# Nanobody design against an Fe-S oxidoreductase

Target, an Fe-S oxidoreductase or one domain of it: MLSMKVIYNNIIPFPGFKAINMFGVLFVRKGCTMRETDINHEMIHTAQMKEMGYVLYYVWYLVEWLIKLAMLRDCHKAYRAVSFEREAYTYEPNLIYLDLRNKYAWREYIVKSKILKK

Starting nanobody (the binder), numbered sequentially along the chain: QVQLQESGGGLVQAGGSLKLSCTASGLVSILNSMGWFRQIARKKREFVASINLRDGGINYLDSVKGRFIISRDDAKNTLYLQMNSLKPEDTAVYYCAATRLTIDVYNPEGWIYWGQGTQVTVSS

All structures and outcomes described here came from computational prediction and may not reflect real binding.

## CDR3 and the contact with target L95

Within the binder, the combined R100G, L101P and E109I mutations sharply decreased predicted affinity. All three positions lay in CDR3. In the starting design, which was the first baseline, R100 hydrogen-bonded to target S3 and N40 and rested against M43. Binder L101 touched target V6 and I39, while binder E109 lay against target Y8 and K30 and hydrogen-bonded to the backbone of G31.

The variant could not be placed reliably on the target, so its new contacts were unknown. Glycine and isoleucine removed polar side chains, and proline restricted the backbone. Any of these could have disrupted the loop, and the mutations were dropped.

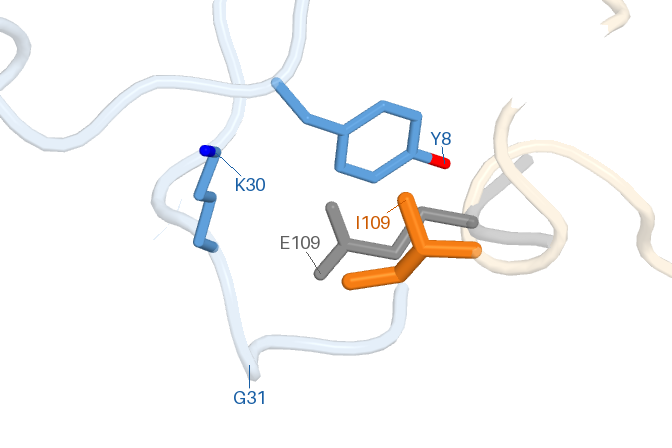
Binder E109I beside target Y8, K30 and G31, overlaid on the baseline pose, with the old side chain gray, the new one orange and target residues blue. Throughout, dashed lines are the polar contacts of just the one model drawn; the text counts only contacts that most of the models share.

The I30V and Y113F variant lost much of its predicted affinity. Binder I30, in CDR1, had leaned on target L95, and binder Y113, in CDR3, had both packed against and hydrogen-bonded to target E36. Each mutation was small, removing a methyl group in one case and a hydroxyl in the other, yet no dependable binding mode remained. Phenylalanine cannot donate a hydrogen bond to a carboxylate, which offered one explanation, although the shorter side chain at 30 may also have contributed. Neither mutation was kept.

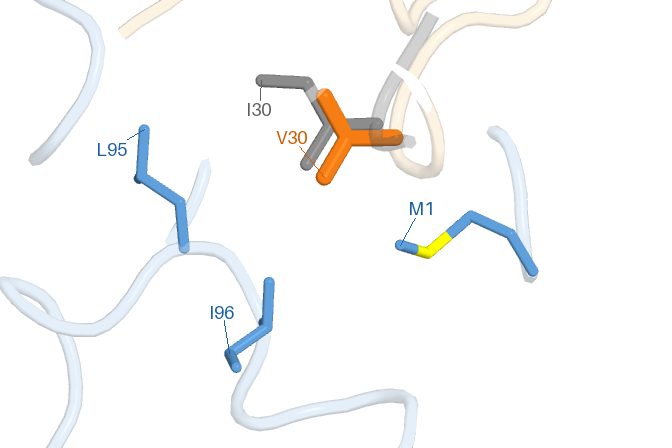
Binder I30V with target M1, L95 and I96.

With I30V, R54W and R100L, modelled binding went down steeply. Besides shortening the residue that met target L95, this variant replaced two binder arginines with hydrophobic residues. R54, in CDR2, had lain along target M1 and hydrogen-bonded to its backbone. At position 100, leucine might have preserved some packing with target M43, but its side chain could not bond to N40. The model found no convincing arrangement for the complex, and the starting design remained the baseline.

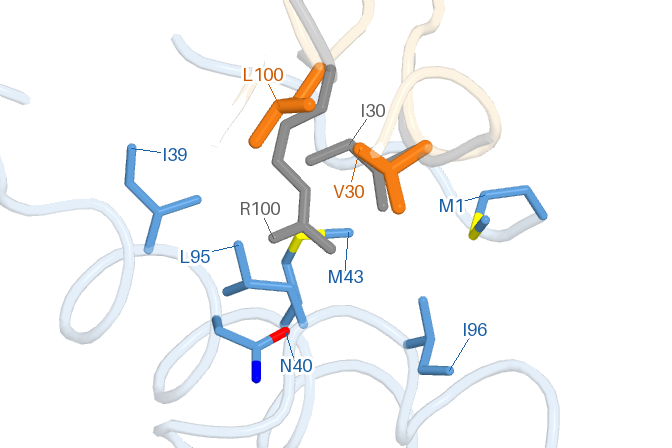
Binder R100L and I30V, overlaid on the baseline pose, with target M1, I39, N40, M43, L95 and I96.

The computed effect of I30S, I58T and T102E on binding was strongly negative. Binder T102 had paired its backbone with target M4 and V6, much as neighbouring β-strands do, while also hydrogen-bonding to S3 and touching K5. Glutamate might have seemed a natural partner for that lysine, but the variant's position on the target became uncertain. Serine at binder position 30 also gave up hydrophobic surface facing target L95. Binder I58 had made no consistent contact, although an indirect effect through CDR2 remained possible. The set was discarded.

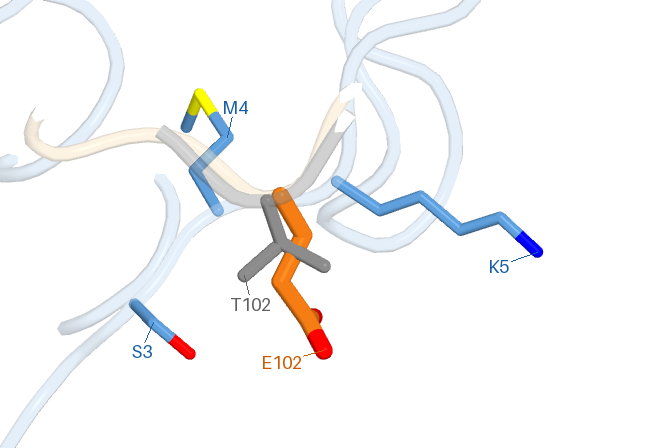
Binder T102E with target S3, M4 and K5.

## Hydrophobic contacts and the surrounding loops

After L27F and L101V, the binder was predicted to hold the target more tightly than the baseline did. In CDR1, L27 had touched target L95, whereas F27 met the neighbouring I96. In CDR3, L101 had contacted target V6 and I39, and the smaller V101 settled against M4 and V6. Binder R100 lost its backbone hydrogen bond to target S3, so the gain came despite a lost polar contact.

Valine favors an extended backbone and may have suited the position next to the strand pairing at 102, but the contributions of the two mutations could not be separated. Both were carried into the new baseline.

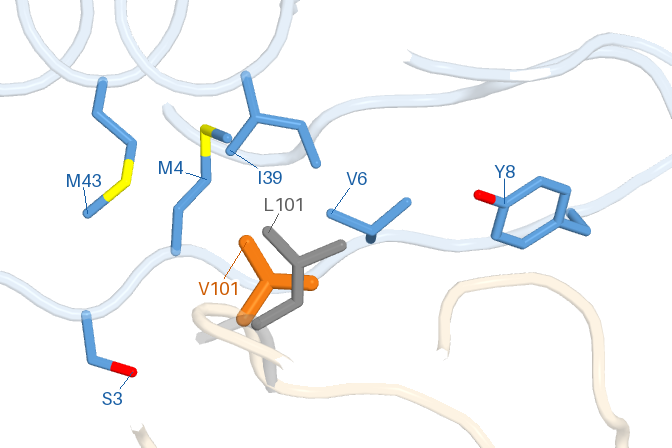
Binder L101V with target S3, M4, V6, Y8, I39 and M43.

Incorporating R100E and T102I greatly reduced predicted affinity. In the updated baseline, binder R100 hydrogen-bonded to target N40 and the backbone of L95, and it still lay against M43. Glutamate reversed the charge, shortened the reach and could not donate a hydrogen bond to a backbone carbonyl. At binder position 102, isoleucine kept threonine's branched shape but lacked a hydroxyl to offer target S3. These losses plausibly explained why no reliable complex emerged, and neither mutation was retained.

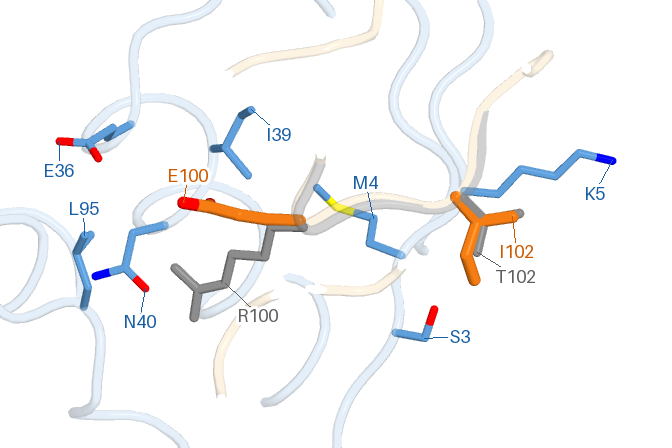
Binder T102I and R100E, overlaid on the baseline pose, with target S3, M4, K5, E36, I39, N40 and L95.

Within the binder, F27W and G110L together caused a large decrease in expected affinity. F27 had rested on target I96, and G110, in CDR3, had hydrogen-bonded through its backbone to target Y8. Tryptophan may have been too bulky for the first site. At the second, leucine may have disfavored a backbone shape that glycine adopts easily. The variant had no well-defined placement in which to check either idea, and the baseline stood.

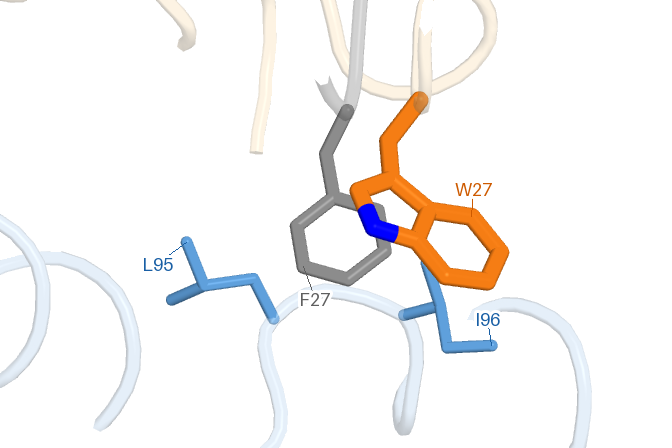
Binder F27W with target L95 and I96.

The F27S, I103F and E109Y variant suffered a large predicted loss of affinity. Serine removed the binder ring that had covered target I96, while phenylalanine added bulk at binder position 103, where isoleucine had only grazed target V6. Tyrosine at 109 removed the binder's negative charge from beside target K30 and probably could not reproduce the glutamate's fit against Y8 and G31. How this variant would sit on the target was unresolved, and it was set aside.

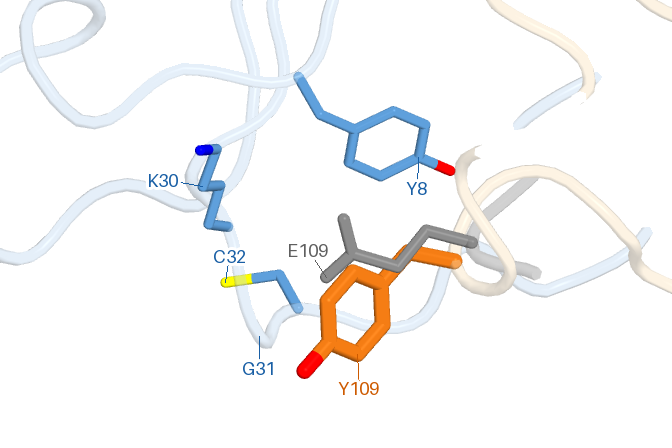
Binder E109Y with target Y8, K30, G31 and C32.

With R54M and Y113F, computed binding went down by a wide margin, leaving no trustworthy pose. Binder R54 now only packed against target M1, a role that methionine might have been expected to fill. Y113F again removed the binder hydroxyl facing target E36. Its appearance in two unsuccessful variants with different partners suggested that this hydrogen bond mattered, although the mutation was never tested alone. The baseline was unchanged.

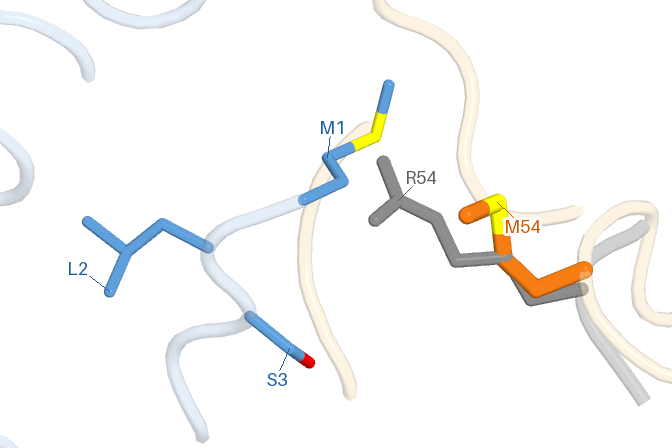
Binder R54M with target M1, L2 and S3.

## The target's N-terminal segment and the patch around D99

The predicted effect of F27L, S29H and T102R on binding was positive. Binder position 27 returned to leucine, which now contacted both target L95 and I96, while binder I30 lost its packing against L95. Binder S29 had scarcely reached target D99, but the longer histidine formed a hydrogen bond with it. Histidine can donate to a carboxylate, making this a plausible source of the gain.

Binder R102 preserved threonine's hydrogen bond to target S3, its backbone pairing with M4 and V6, and its packing against K5. Threonine and arginine both have side chains that can donate hydrogen bonds, unlike the glutamate and isoleucine tried earlier, which may explain why they suited this position. No single mutation could be credited, and all three joined V101 in the new baseline.

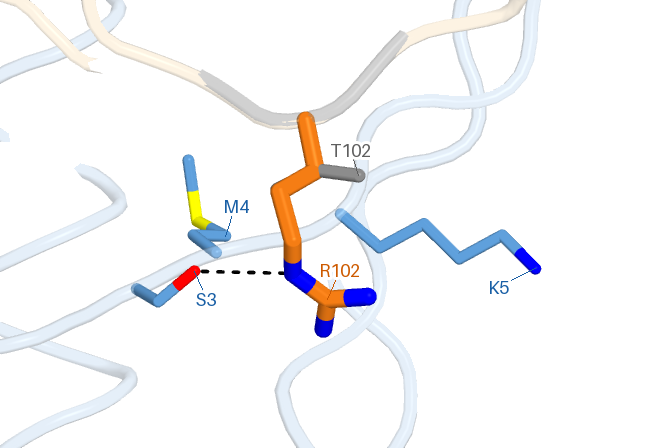
Binder T102R with target S3, M4 and K5.

After I30L and V101I, the binder was expected to hold the target much more loosely than the baseline did. This variant still had a defined pose. Binder I30 had only brushed target L95, and L30 made similarly faint contact with M1, L95 and D99. Binder V101 lay against target V6 and I39 in this baseline, and I101 met the same residues.

Elsewhere, binder I112 gained contact with target I39, but binder R100 lost its hydrogen bond to the backbone of target L95. A small shift in CDR3 may have been responsible, though the contacts did not fully explain so large a drop. Both mutations were rejected.

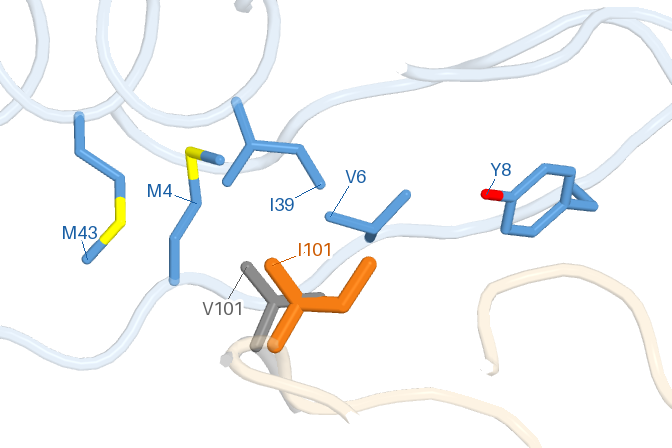
Binder V101I with target M4, V6, Y8, I39 and M43.

Incorporating V101F and Y113V severely reduced modelled affinity. Phenylalanine placed a large ring where the binder's compact valine had fitted against target V6 and I39, possibly crowding the site. Valine at binder position 113 supplied neither the ring nor the hydroxyl that had engaged target E36. The complex could not be modelled with confidence, and the baseline was retained.

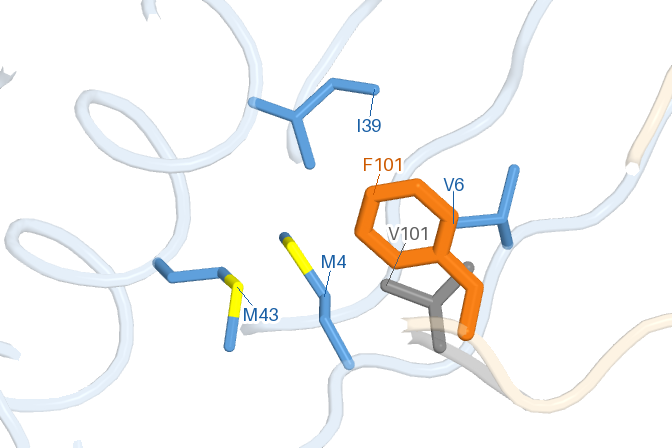
Binder V101F with target M4, V6, I39 and M43.

## Polar contacts along the target helices

Within the binder, R100I, V101S and E109K together produced a steep decrease in predicted affinity. Isoleucine could not replace the arginine's hydrogen bonds to target N40 and L95. Serine put a small polar group against hydrophobic target V6 and I39, and lysine brought a positive charge next to target K30. Each was a plausible mismatch, but without a credible pose none could be singled out. The mutations were not carried forward.

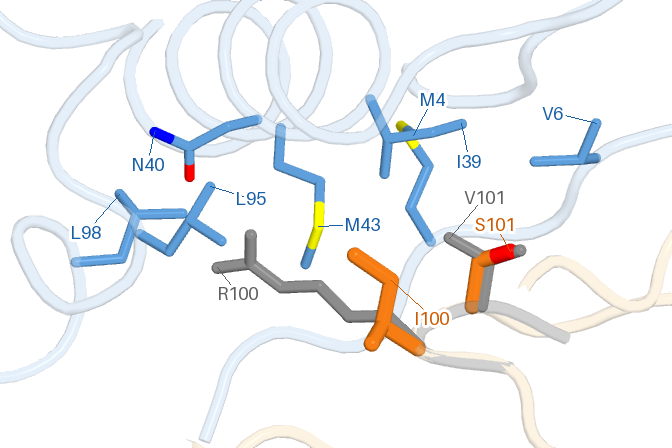
Binder R100I and V101S, overlaid on the baseline pose, with target M4, V6, I39, N40, M43, L95 and L98.

The H29N, R54I and Y113E variant lost a great deal of computed affinity and had no clear binding orientation. Asparagine could in principle donate a hydrogen bond to target D99, though with a different reach from the binder's histidine. Isoleucine replaced the long binder side chain that had lain against target M1. Glutamate at 113 exchanged the binder's hydrogen-bond donor for a negative charge facing target E36, which was likely repulsive. This set was also dropped.

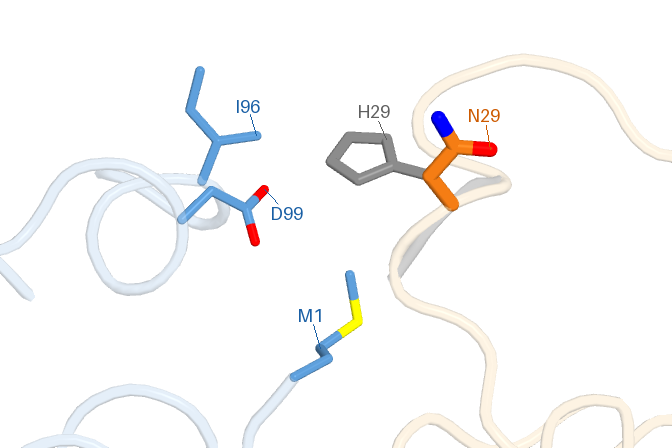
Binder H29N, overlaid on the baseline pose, with target M1, I96 and D99.

With L27W, R100Y and Y113D, predicted binding went down sharply. Tryptophan again added bulk at the binder position facing target L95 and I96. Tyrosine at 100 could form hydrogen bonds, but probably lacked the flexibility and multiple donors with which the binder's arginine had bridged target N40 and L95. Aspartate at 113 set another acid opposite target E36. No dependable structure of the complex resulted, and the baseline stayed in place.

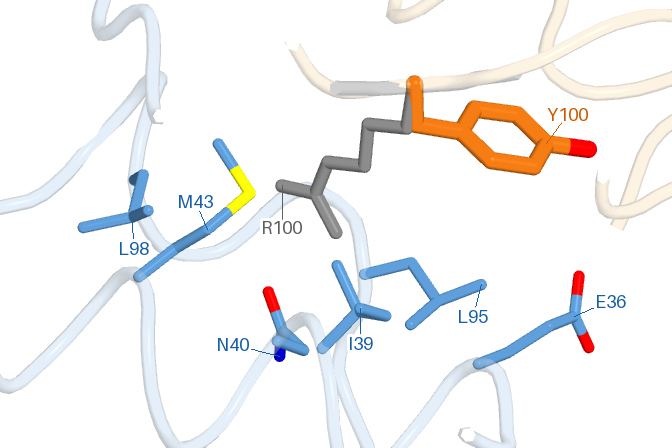
Binder R100Y, overlaid on the baseline pose, with target E36, I39, N40, M43, L95 and L98.

## The resulting design

The best design was the baseline established by F27L, S29H and T102R. Because position 27 had reverted to leucine, it differed from the start only by S29H, L101V and T102R. It was predicted to bind far better than the starting nanobody, with a confidently modelled interface. Binder framework residue Q1 also took part, touching target L95 and hydrogen-bonding through its backbone to E36.

Final sequence: QVQLQESGGGLVQAGGSLKLSCTASGLVHILNSMGWFRQIARKKREFVASINLRDGGINYLDSVKGRFIISRDDAKNTLYLQMNSLKPEDTAVYYCAATRVRIDVYNPEGWIYWGQGTQVTVSS

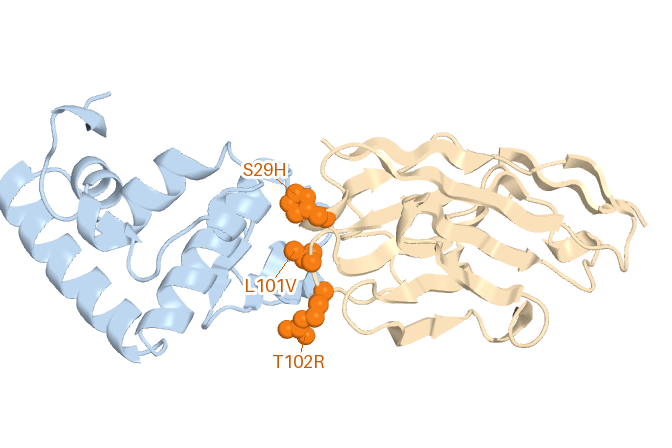
The whole final complex, with the target pale blue, the binder pale orange and the side chains that differ from the start as orange spheres.

## What the target wants from a binder

The predictions favored an interface carried mainly by CDR3. Binder position 102 paired its backbone with target M4 and V6, and accommodated threonine or arginine, both hydrogen-bonding to S3. Position 101 suited a compact aliphatic residue against target V6 and I39, with valine in the best design. The favored binders all kept R100 facing target N40 and M43, E109 beside target Y8, K30 and G31, and Y113 bonded to target E36.

Outside CDR3, the predictions favored leucine or phenylalanine at binder position 27 against the target's L95 and I96 patch, histidine at 29 to reach target D99, and arginine at 54 along target M1.

The modelled results argued against replacing binder R100, E109 or Y113, and particularly against removing the hydroxyl or adding an acid opposite target E36. Tryptophan at 27, leucine at 110, glutamate or isoleucine at 102, proline, serine, isoleucine or phenylalanine at 101, and any replacement of I30 or R54 also appeared only in variants predicted to be much weaker. Every variant combined mutations, so these preferences remained inferences about individual positions.